A binder for this site has to cover a stretch of helices and loops where charged side chains lie beside aromatic and aliphatic ones. Covering a charge costs its contact with water unless a partner replaces it, while covering a nonpolar patch pays only if the shapes fit. The target is a pilus assembly protein from Acidobacteriota, and the binder is a nanobody.

Target: MEFLLSIMTVMFVLFWMWEGTMVVYTYSVLSDSAKEGVRYAMVHGPGNSNCSGPAPSTSSACPDPSADNVAAVVKDYAGYSFHNLSAMQVAVSYPDSTNAASNRVRVVVNYDFVPYIKLPWNPPHLKAVADGRVVN

Starting nanobody: QVQLQESGGGLVQPGGSLRLSCAASGSTSGISYMGWYRQAPGKQRELVAAIYGGGPIDYADSVKGRFTISRDNAKNTVYLQMNSLKPEDTAVYYCTALDRRDYRHYWGQGTQVTVSS

The two are predicted to dock like this:
């Protein structure tokens, strides 16, 4: 009786530690991916012929006005760590309305974490945010 | 430095199938992401399917179960098998690739796919 309860207690603690490690690892990947997307967007402002985001002038609109290329960079980076990206949602925004130099770009990555062990509470929804300013 | 050549588009009846090919040439050693976008007349360009450098595949909800993307890394070629085609799939299909070493996206010229009865 006591030996079985001790083993069950130890296994429970180990599984909890494992789940916590996976959550931290997952968040680290999401954060790094968001930063990679910002790094791409910072050098793809209106001075780049291959620019992304909403340009300041309609006569110089970017080839990628909805910043789909930025989202692709984020997912491509995350794809080296995650086998399935379906739980991952990437939102790219320009809080200053355009991608002009010195304007902000923000990448938000949401991820619906699926725990190995079903727990009595809802699984965490992970969110990573990266900000930067357009250089060119 | 990277050139993308699409092929395989055309006219097909509803319920038919097409297979698109996109071959990358030039300085292809940095290519990680390859995929397909489409643009219907008067609509914004949308993702159809992508295969990322690490291996994961992403599909638009409207094409899941009907389209299959695959990649031959030795030839730097990506394929899009389109089955059960619908008139709504009518668009110009563009191949795209990301070269992570120079941070450039490359786009093909596009191939027309028309689904009509």
């Amino acid at each position: 009786m006591e030996f079985l309860l001790s083993i069950m207690t130890v296994m429970f603690v180990l599984f909890w530690m494992w789940e916590g490690t996976m959550v931290v690892y997952t968040y680290s990947v999401l954060s790094d991916s968001a930063k990679e997307g910002v790094r791409y967007a910072m050098v793809h402002g209106p001075g780049n012929s291959n620019c992304s985001g909403p340009a300041p002038s309609t006569s110089s609109a970017c080839p990628d006005p909805s910043a789909d290329n930025v989202a692709a960079v984020v997912k491509d980076y995350a794809g080296y760590s995650f086998h399935n990206l379906s739980a991952m949602q990437v939102a790219v925004s320009y809080p200053d309305s355009t991608n002009a130099a010195s304007n902000r770009v923000r990448v938000v990555v949401n991820y619906d974490f699926v725990p190995y062990i079903k727990l009595p509470w809802n699984p965490p929804h992970l969110k990573a945010v990266a900000d930067g300013r357009v250089v060119n | 430095q990277v050139q993308l050549q699409e092929s395989g588009g055309g006219l097909v009846q509803p319920g038919g199938s097409l297979r698109l090919s996109c071959a990358a040439s030039g300085s292809t050693s940095g290519i990680s992401y390859m995929g397909w976008y489409r643009q219907a007349p008067g609509k914004q360009r949308e993702l159809v399917a992508a295969i990322y450098g690490g291996g994961p595949i992403d599909y638009a909800d409207s094409v899941k179960g009907r389209f299959t993307i695959s990649r031959d890394n030795a030839k730097n070629t990506v394929y899009l098998q389109m089955n059960s085609l619908k008139p709504e799939d009518t668009a110009v299909y563009y191949c795209t690739a990301l070269d992570r070493r120079d941070y450039r996206h490359y786009w093909g010229q596009g191939t027309q796919v028309t689904v009509s009865s």

Residues are numbered sequentially along each chain, not by an antibody scheme. Every structure here, and every verdict on whether binding rises, falls or holds, comes from computation rather than measurement.

In the starting model, the binder's CDR1 and CDR2 gather around target K75 and D76, CDR3 reaches toward target E36 and Y40, and framework R45 pairs with target D64. Each step mutates the parent, meaning the best design so far. Mutated positions always belong to the binder.

With D58→K applied, binding is presumably much reduced. In the parent, D58 of CDR2 forms a salt bridge with target K75. Lysine puts a positive charge opposite another, and the likely repulsion may explain why no reliable complex emerges.

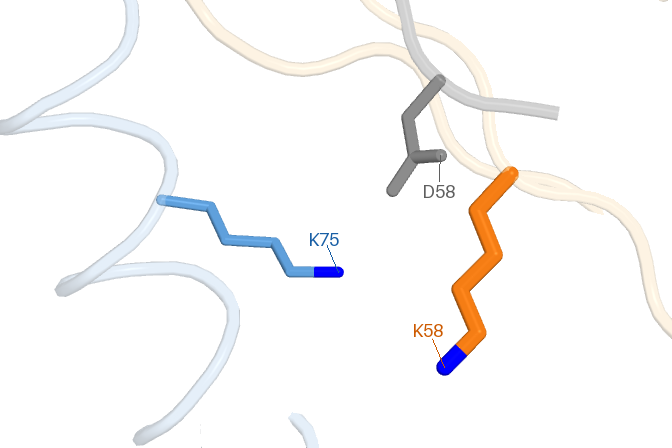
D58→K beside target K75, with the old side chain gray, the new one orange and target residues blue. In every panel, a dashed line is a polar contact in that particular model; the text counts only contacts that most of the models share.

Next comes Y52→Q, probably far looser than the parent. The ring of Y52, in CDR2, lies against target K75, D76 and L85. Glutamine is smaller and more flexible, and presumably cannot supply that broad surface. The mutant finds no convincing placement.

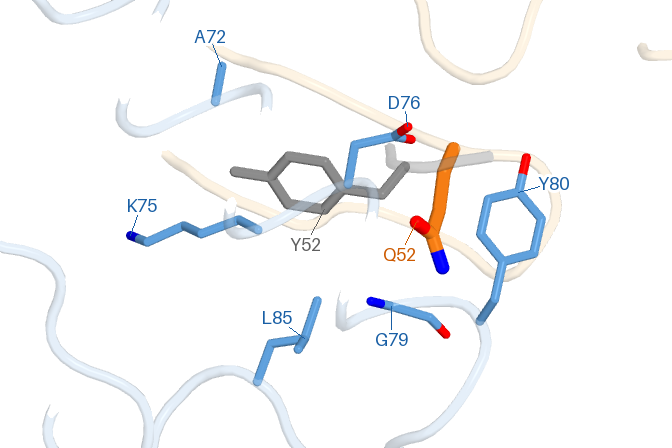
Y52→Q with target A72, K75, D76, G79, Y80 and L85.

Set against the parent, G54→S is computed to be far worse. G54 only grazes target G79 and Y80, yet serine leaves the binding mode uncertain. So faint a contact does not explain the loss; perhaps CDR2 needs a backbone turn that glycine makes most easily.

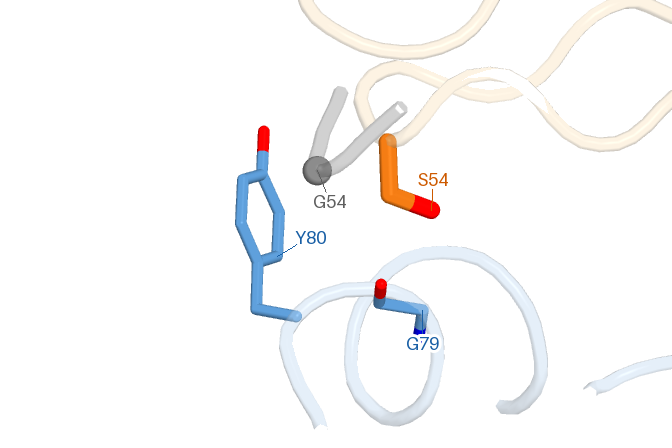
G54→S near target G79 and Y80.

With D58→Y and R100→Y together, predicted binding weakens sharply. The tyrosines remove the charges that pair D58 with target K75, and R100 of CDR3 with target E36 and D76. No dependable pose remains, and the damage cannot be divided between the mutations.

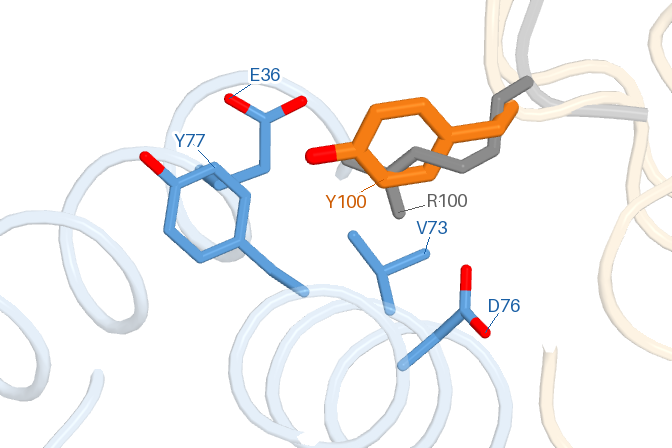
R100→Y among target E36, V73, D76 and Y77.

With Y33→W and G53→D applied, binding is presumably much reduced. Y33 of CDR1 rests on target A72 and D76, and the backbone of G53 in CDR2 hydrogen-bonds to that same aspartate. Tryptophan may crowd the site, or the new carboxylate may repel D76. With no trustworthy model of the mutant, either could be responsible.

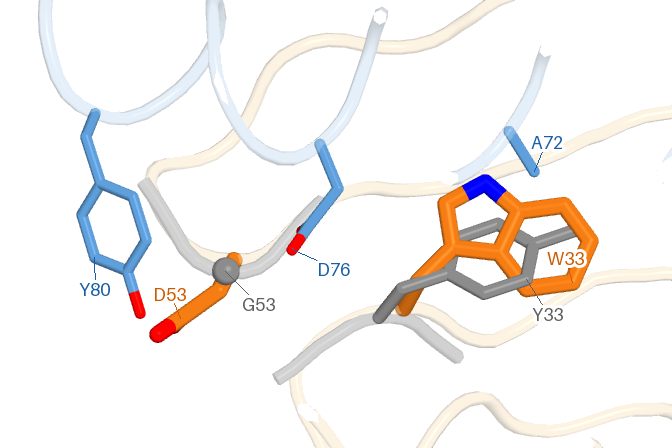
Y33→W and G53→D with target A72, D76 and Y80.

The mutation G54→W is probably far looser than the parent. A large ring might extend the light touch on target G79 and Y80, but no credible complex forms. Since little serine fares similarly, bulk alone is an unlikely explanation, and the loss of glycine is the common factor.

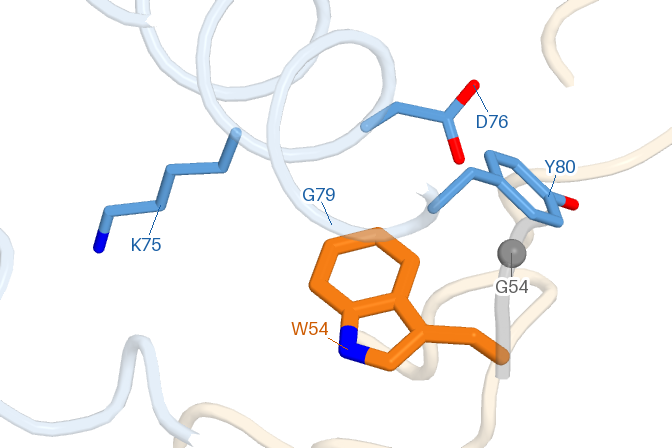
G54→W near target K75, D76, G79 and Y80.

Compared with the parent, the pair D58→E and D102→Y is computed to be better. Glutamate keeps the salt bridge to target K75 and, being a methylene longer, also packs against that lysine. Position 102 in CDR3 has no persistent target contact before or after. The contacts point toward E58, but neither mutation is tested alone. Both enter the new parent.

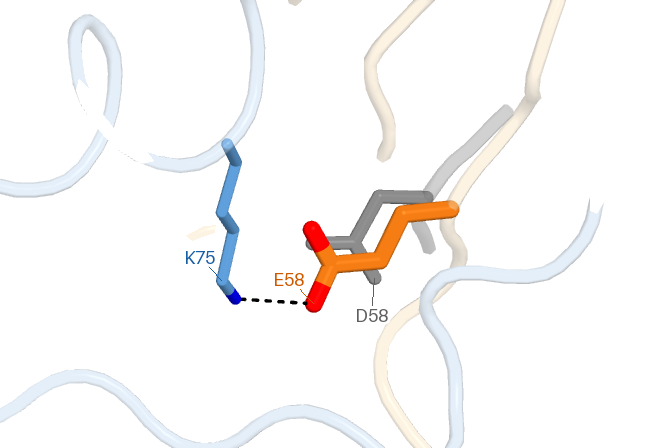
D58→E beside target K75.

With Y52→W and E58→Q, predicted binding weakens greatly. Tryptophan enlarges the ring lying on target K75, D76 and L85, while glutamine keeps the length of glutamate but loses its charge. Both disturb the surroundings of K75, and either might account for the lack of a reliable pose.

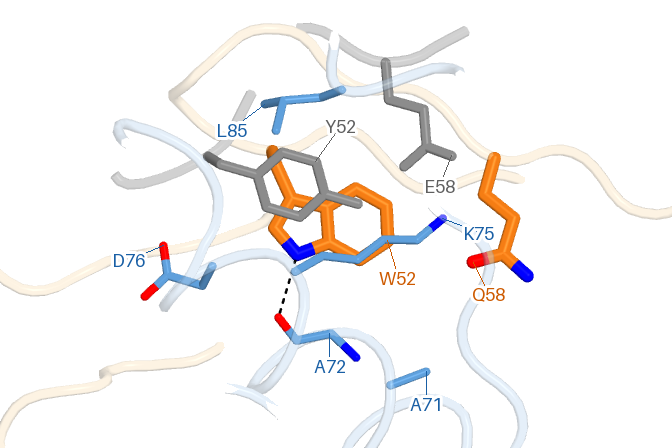
Y52→W and E58→Q with target A71, A72, K75, D76 and L85.

With Y33→P applied, binding is presumably much reduced. Proline still touches target D76 but no longer A72. The effects reach CDR3, where L98 loses its contact with target D76, and H105 leaves target Y40 and gains a hydrogen bond to N69. Removing the aromatic ring and constraining the backbone may unsettle the neighboring loops.

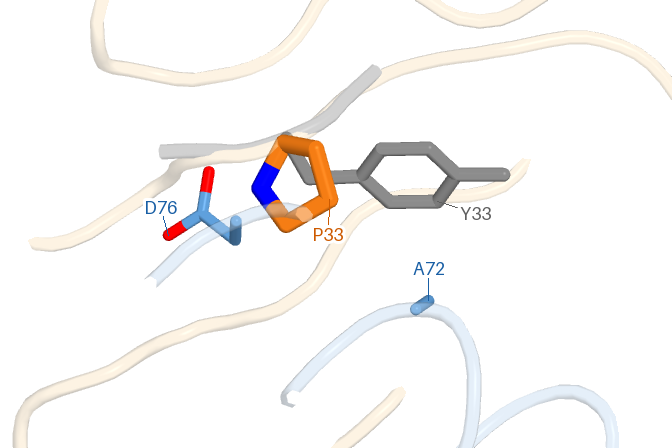
Y33→P with target A72 and D76.

Next is H105→F, probably tighter than the parent. This CDR3 histidine packs against target Y40 and N69, hydrogen-bonding to Y40 and, through its backbone, to N50. Phenylalanine gives up those bonds in this model but extends the packing to A72 and V73, suggesting that the patch favors a nonpolar ring. Nearby, binder Y103 gains packing on target E36 and V73 and loses its backbone bond to H44, while binder L98 leaves V73. F105 is carried forward.

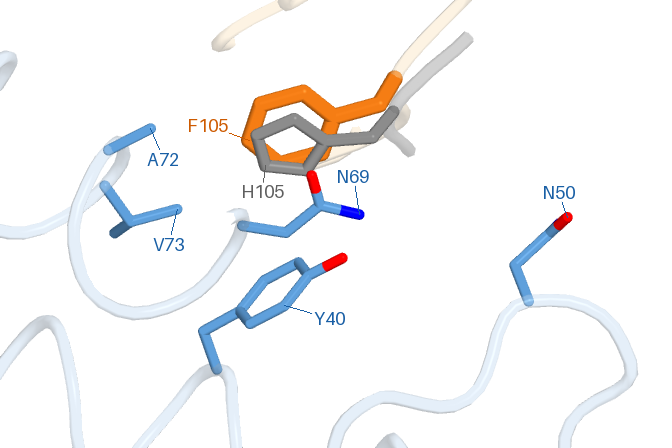
H105→F among target Y40, N50, N69, A72 and V73.

Relative to this parent, L98→F is computed to be better. The CDR3 leucine lies against target D76, whereas phenylalanine settles on Y40 and V73, more natural partners for a hydrophobic group. Binder Y103 adjusts again, trading its packing on target E36 and V73 for V43, a hydrogen bond to the Y40 backbone and the restored bond to H44. F98 joins the parent.

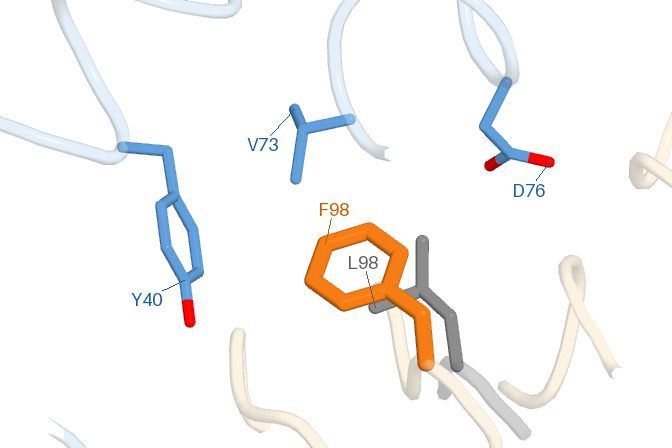
L98→F with target Y40, V73 and D76.

With G55→Y, predicted binding weakens sharply. Neither residue holds a steady target contact at this CDR2 position, so the effect appears indirect. Binder S32 and G53 lose their hydrogen bonds to target D76, and binder Y52 slips off K75 and onto G79. New packing by binder I57 on target K75 and L85 evidently does not compensate.

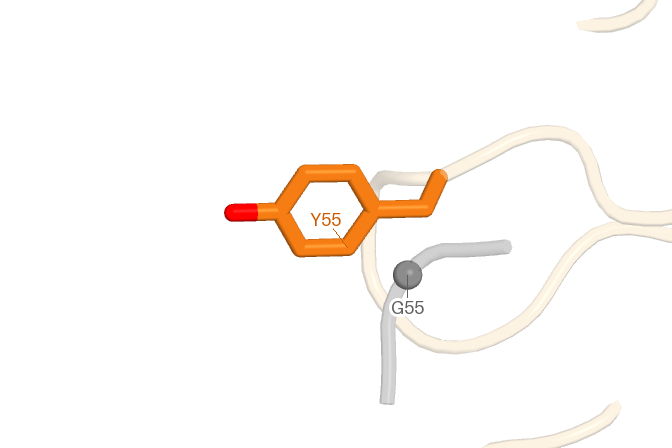
G55→Y, with the old binder laid onto the new pose and no target residue close enough to draw.

With Y33→G and G55→Y applied together, binding is presumably reduced. Position 33 lets go of target A72 and D76, and the nanobody shifts. Y55 now packs on target K75 and M88 and hydrogen-bonds to the M88 backbone, while framework residues find target P65, D68 and N69. Binder Y52, however, loses K75, D76 and L85. The penalty is milder than for G55→Y alone, but the new arrangement still falls short of the parent.

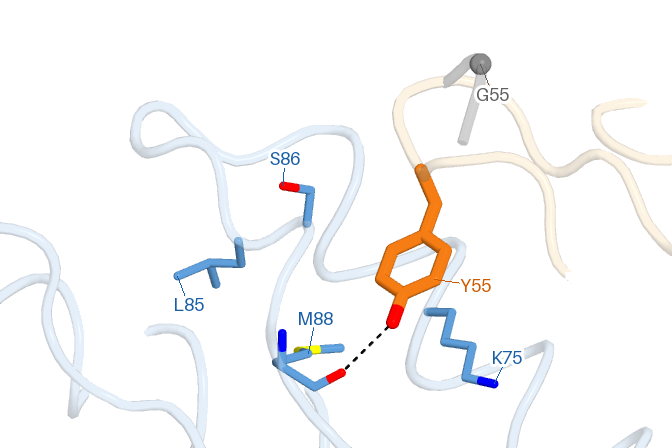
G55→Y near target K75, L85, S86 and M88, with the old binder laid onto the new pose.

The mutation Y33→F is probably indistinguishable from the parent. Phenylalanine stays on target D76, though the A72 contact lapses. The hydroxyl thus seems dispensable, and losing A72 is unlikely to be what made proline so costly. The parent keeps Y33.

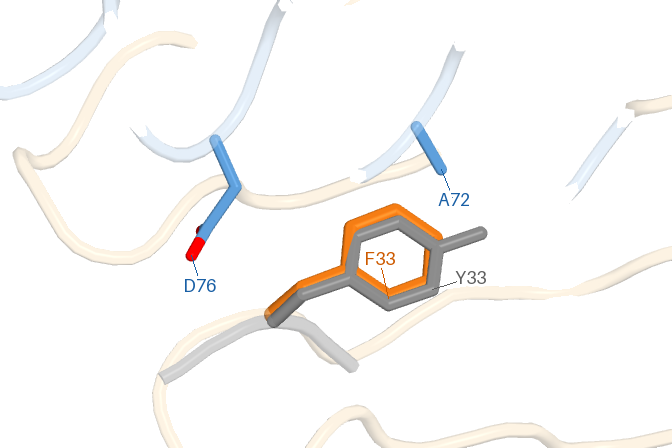
Y33→F with target A72 and D76.

Against the parent, F98→I is computed to be far worse. Isoleucine touches target A72 and V73 but misses Y40. Binder Y103 also loses V43 and its bond to the Y40 backbone, and binder Y33 loses A72. As leucine also trails phenylalanine, hydrophobicity alone seems insufficient; the ring may both reach Y40 and brace its neighbors.

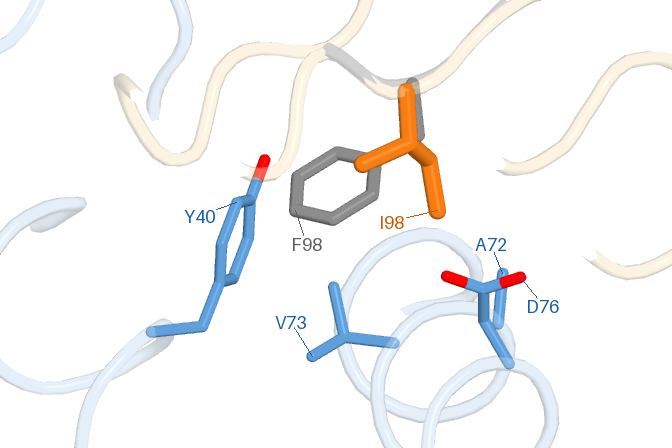
F98→I among target Y40, A72, V73 and D76.

With Y103→F and F105→L, predicted binding weakens greatly. Y103 hydrogen-bonds to target E36 and the Y40 backbone while lying along R39, Y40, V43 and H44, and phenylalanine lacks its hydroxyl. Leucine removes the ring covering target Y40, N69, A72 and V73. The complex can no longer be modelled with confidence, and either loss could be the cause.

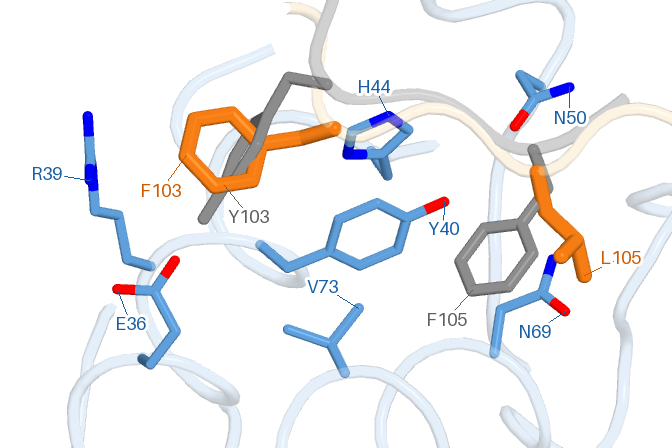
Y103→F and F105→L laid onto the parent's pose, with target E36, R39, Y40, H44, N50, N69 and V73.

With G54→D applied, binding is presumably reduced. Aspartate packs against target Y80, where glycine only brushed G79 and Y80, so the added contact does not explain the result. Small, large and acidic replacements all fall behind glycine, consistent with a backbone requirement.

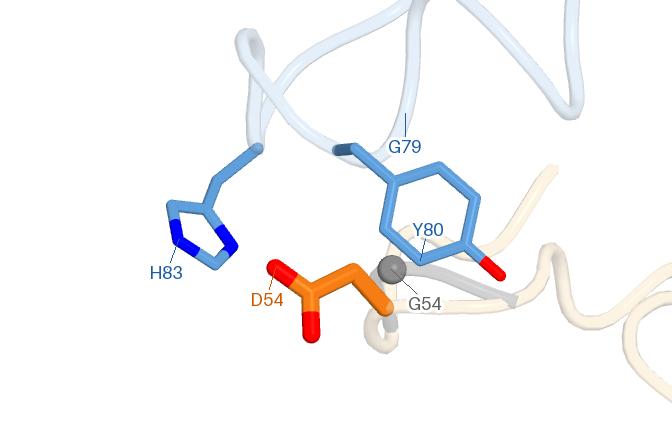
G54→D near target G79, Y80 and H83.

The best design is therefore the one reached with L98→F. It carries D58→E, L98→F, D102→Y and H105→F, and is predicted to bind far better than the starting nanobody, although its interface is modelled with only moderate confidence.

Final nanobody: QVQLQESGGGLVQPGGSLRLSCAASGSTSGISYMGWYRQAPGKQRELVAAIYGGGPIEYADSVKGRFTISRDNAKNTVYLQMNSLKPEDTAVYYCTAFDRRYYRFYWGQGTQVTVSS

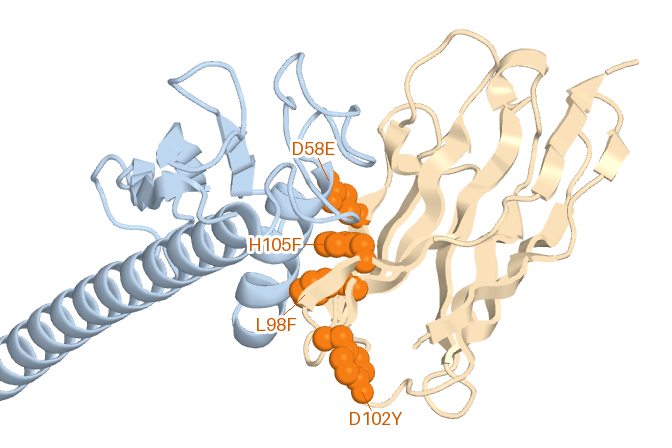
The whole final complex, with the target pale blue, the binder pale orange and side chains that differ from the start as orange spheres.

The predictions favor a binder that meets the target's Y40, A72 and V73 patch with aromatic rings, here phenylalanines at 98 and 105. Beside them, Y103 combines packing with hydrogen bonds to target E36 and Y40, although its hydroxyl is never tested alone. Target K75 is best served by an acidic residue at 58, glutamate in the best design, with Y52 lying alongside. Target D76 takes hydrogen bonds from binder S32 and the G53 backbone, and a tyrosine or phenylalanine ring from position 33. Binder R100 ends up on target Y80 rather than in its original salt bridges, and Y102 has no demonstrated role.

The same predictions argue against a positive charge facing K75, glutamine at 52, proline at 33 and an aliphatic side chain at 98. They also favor keeping the glycines at 54 and 55, which contribute almost no contact but appear to let CDR2 take the shape this surface requires.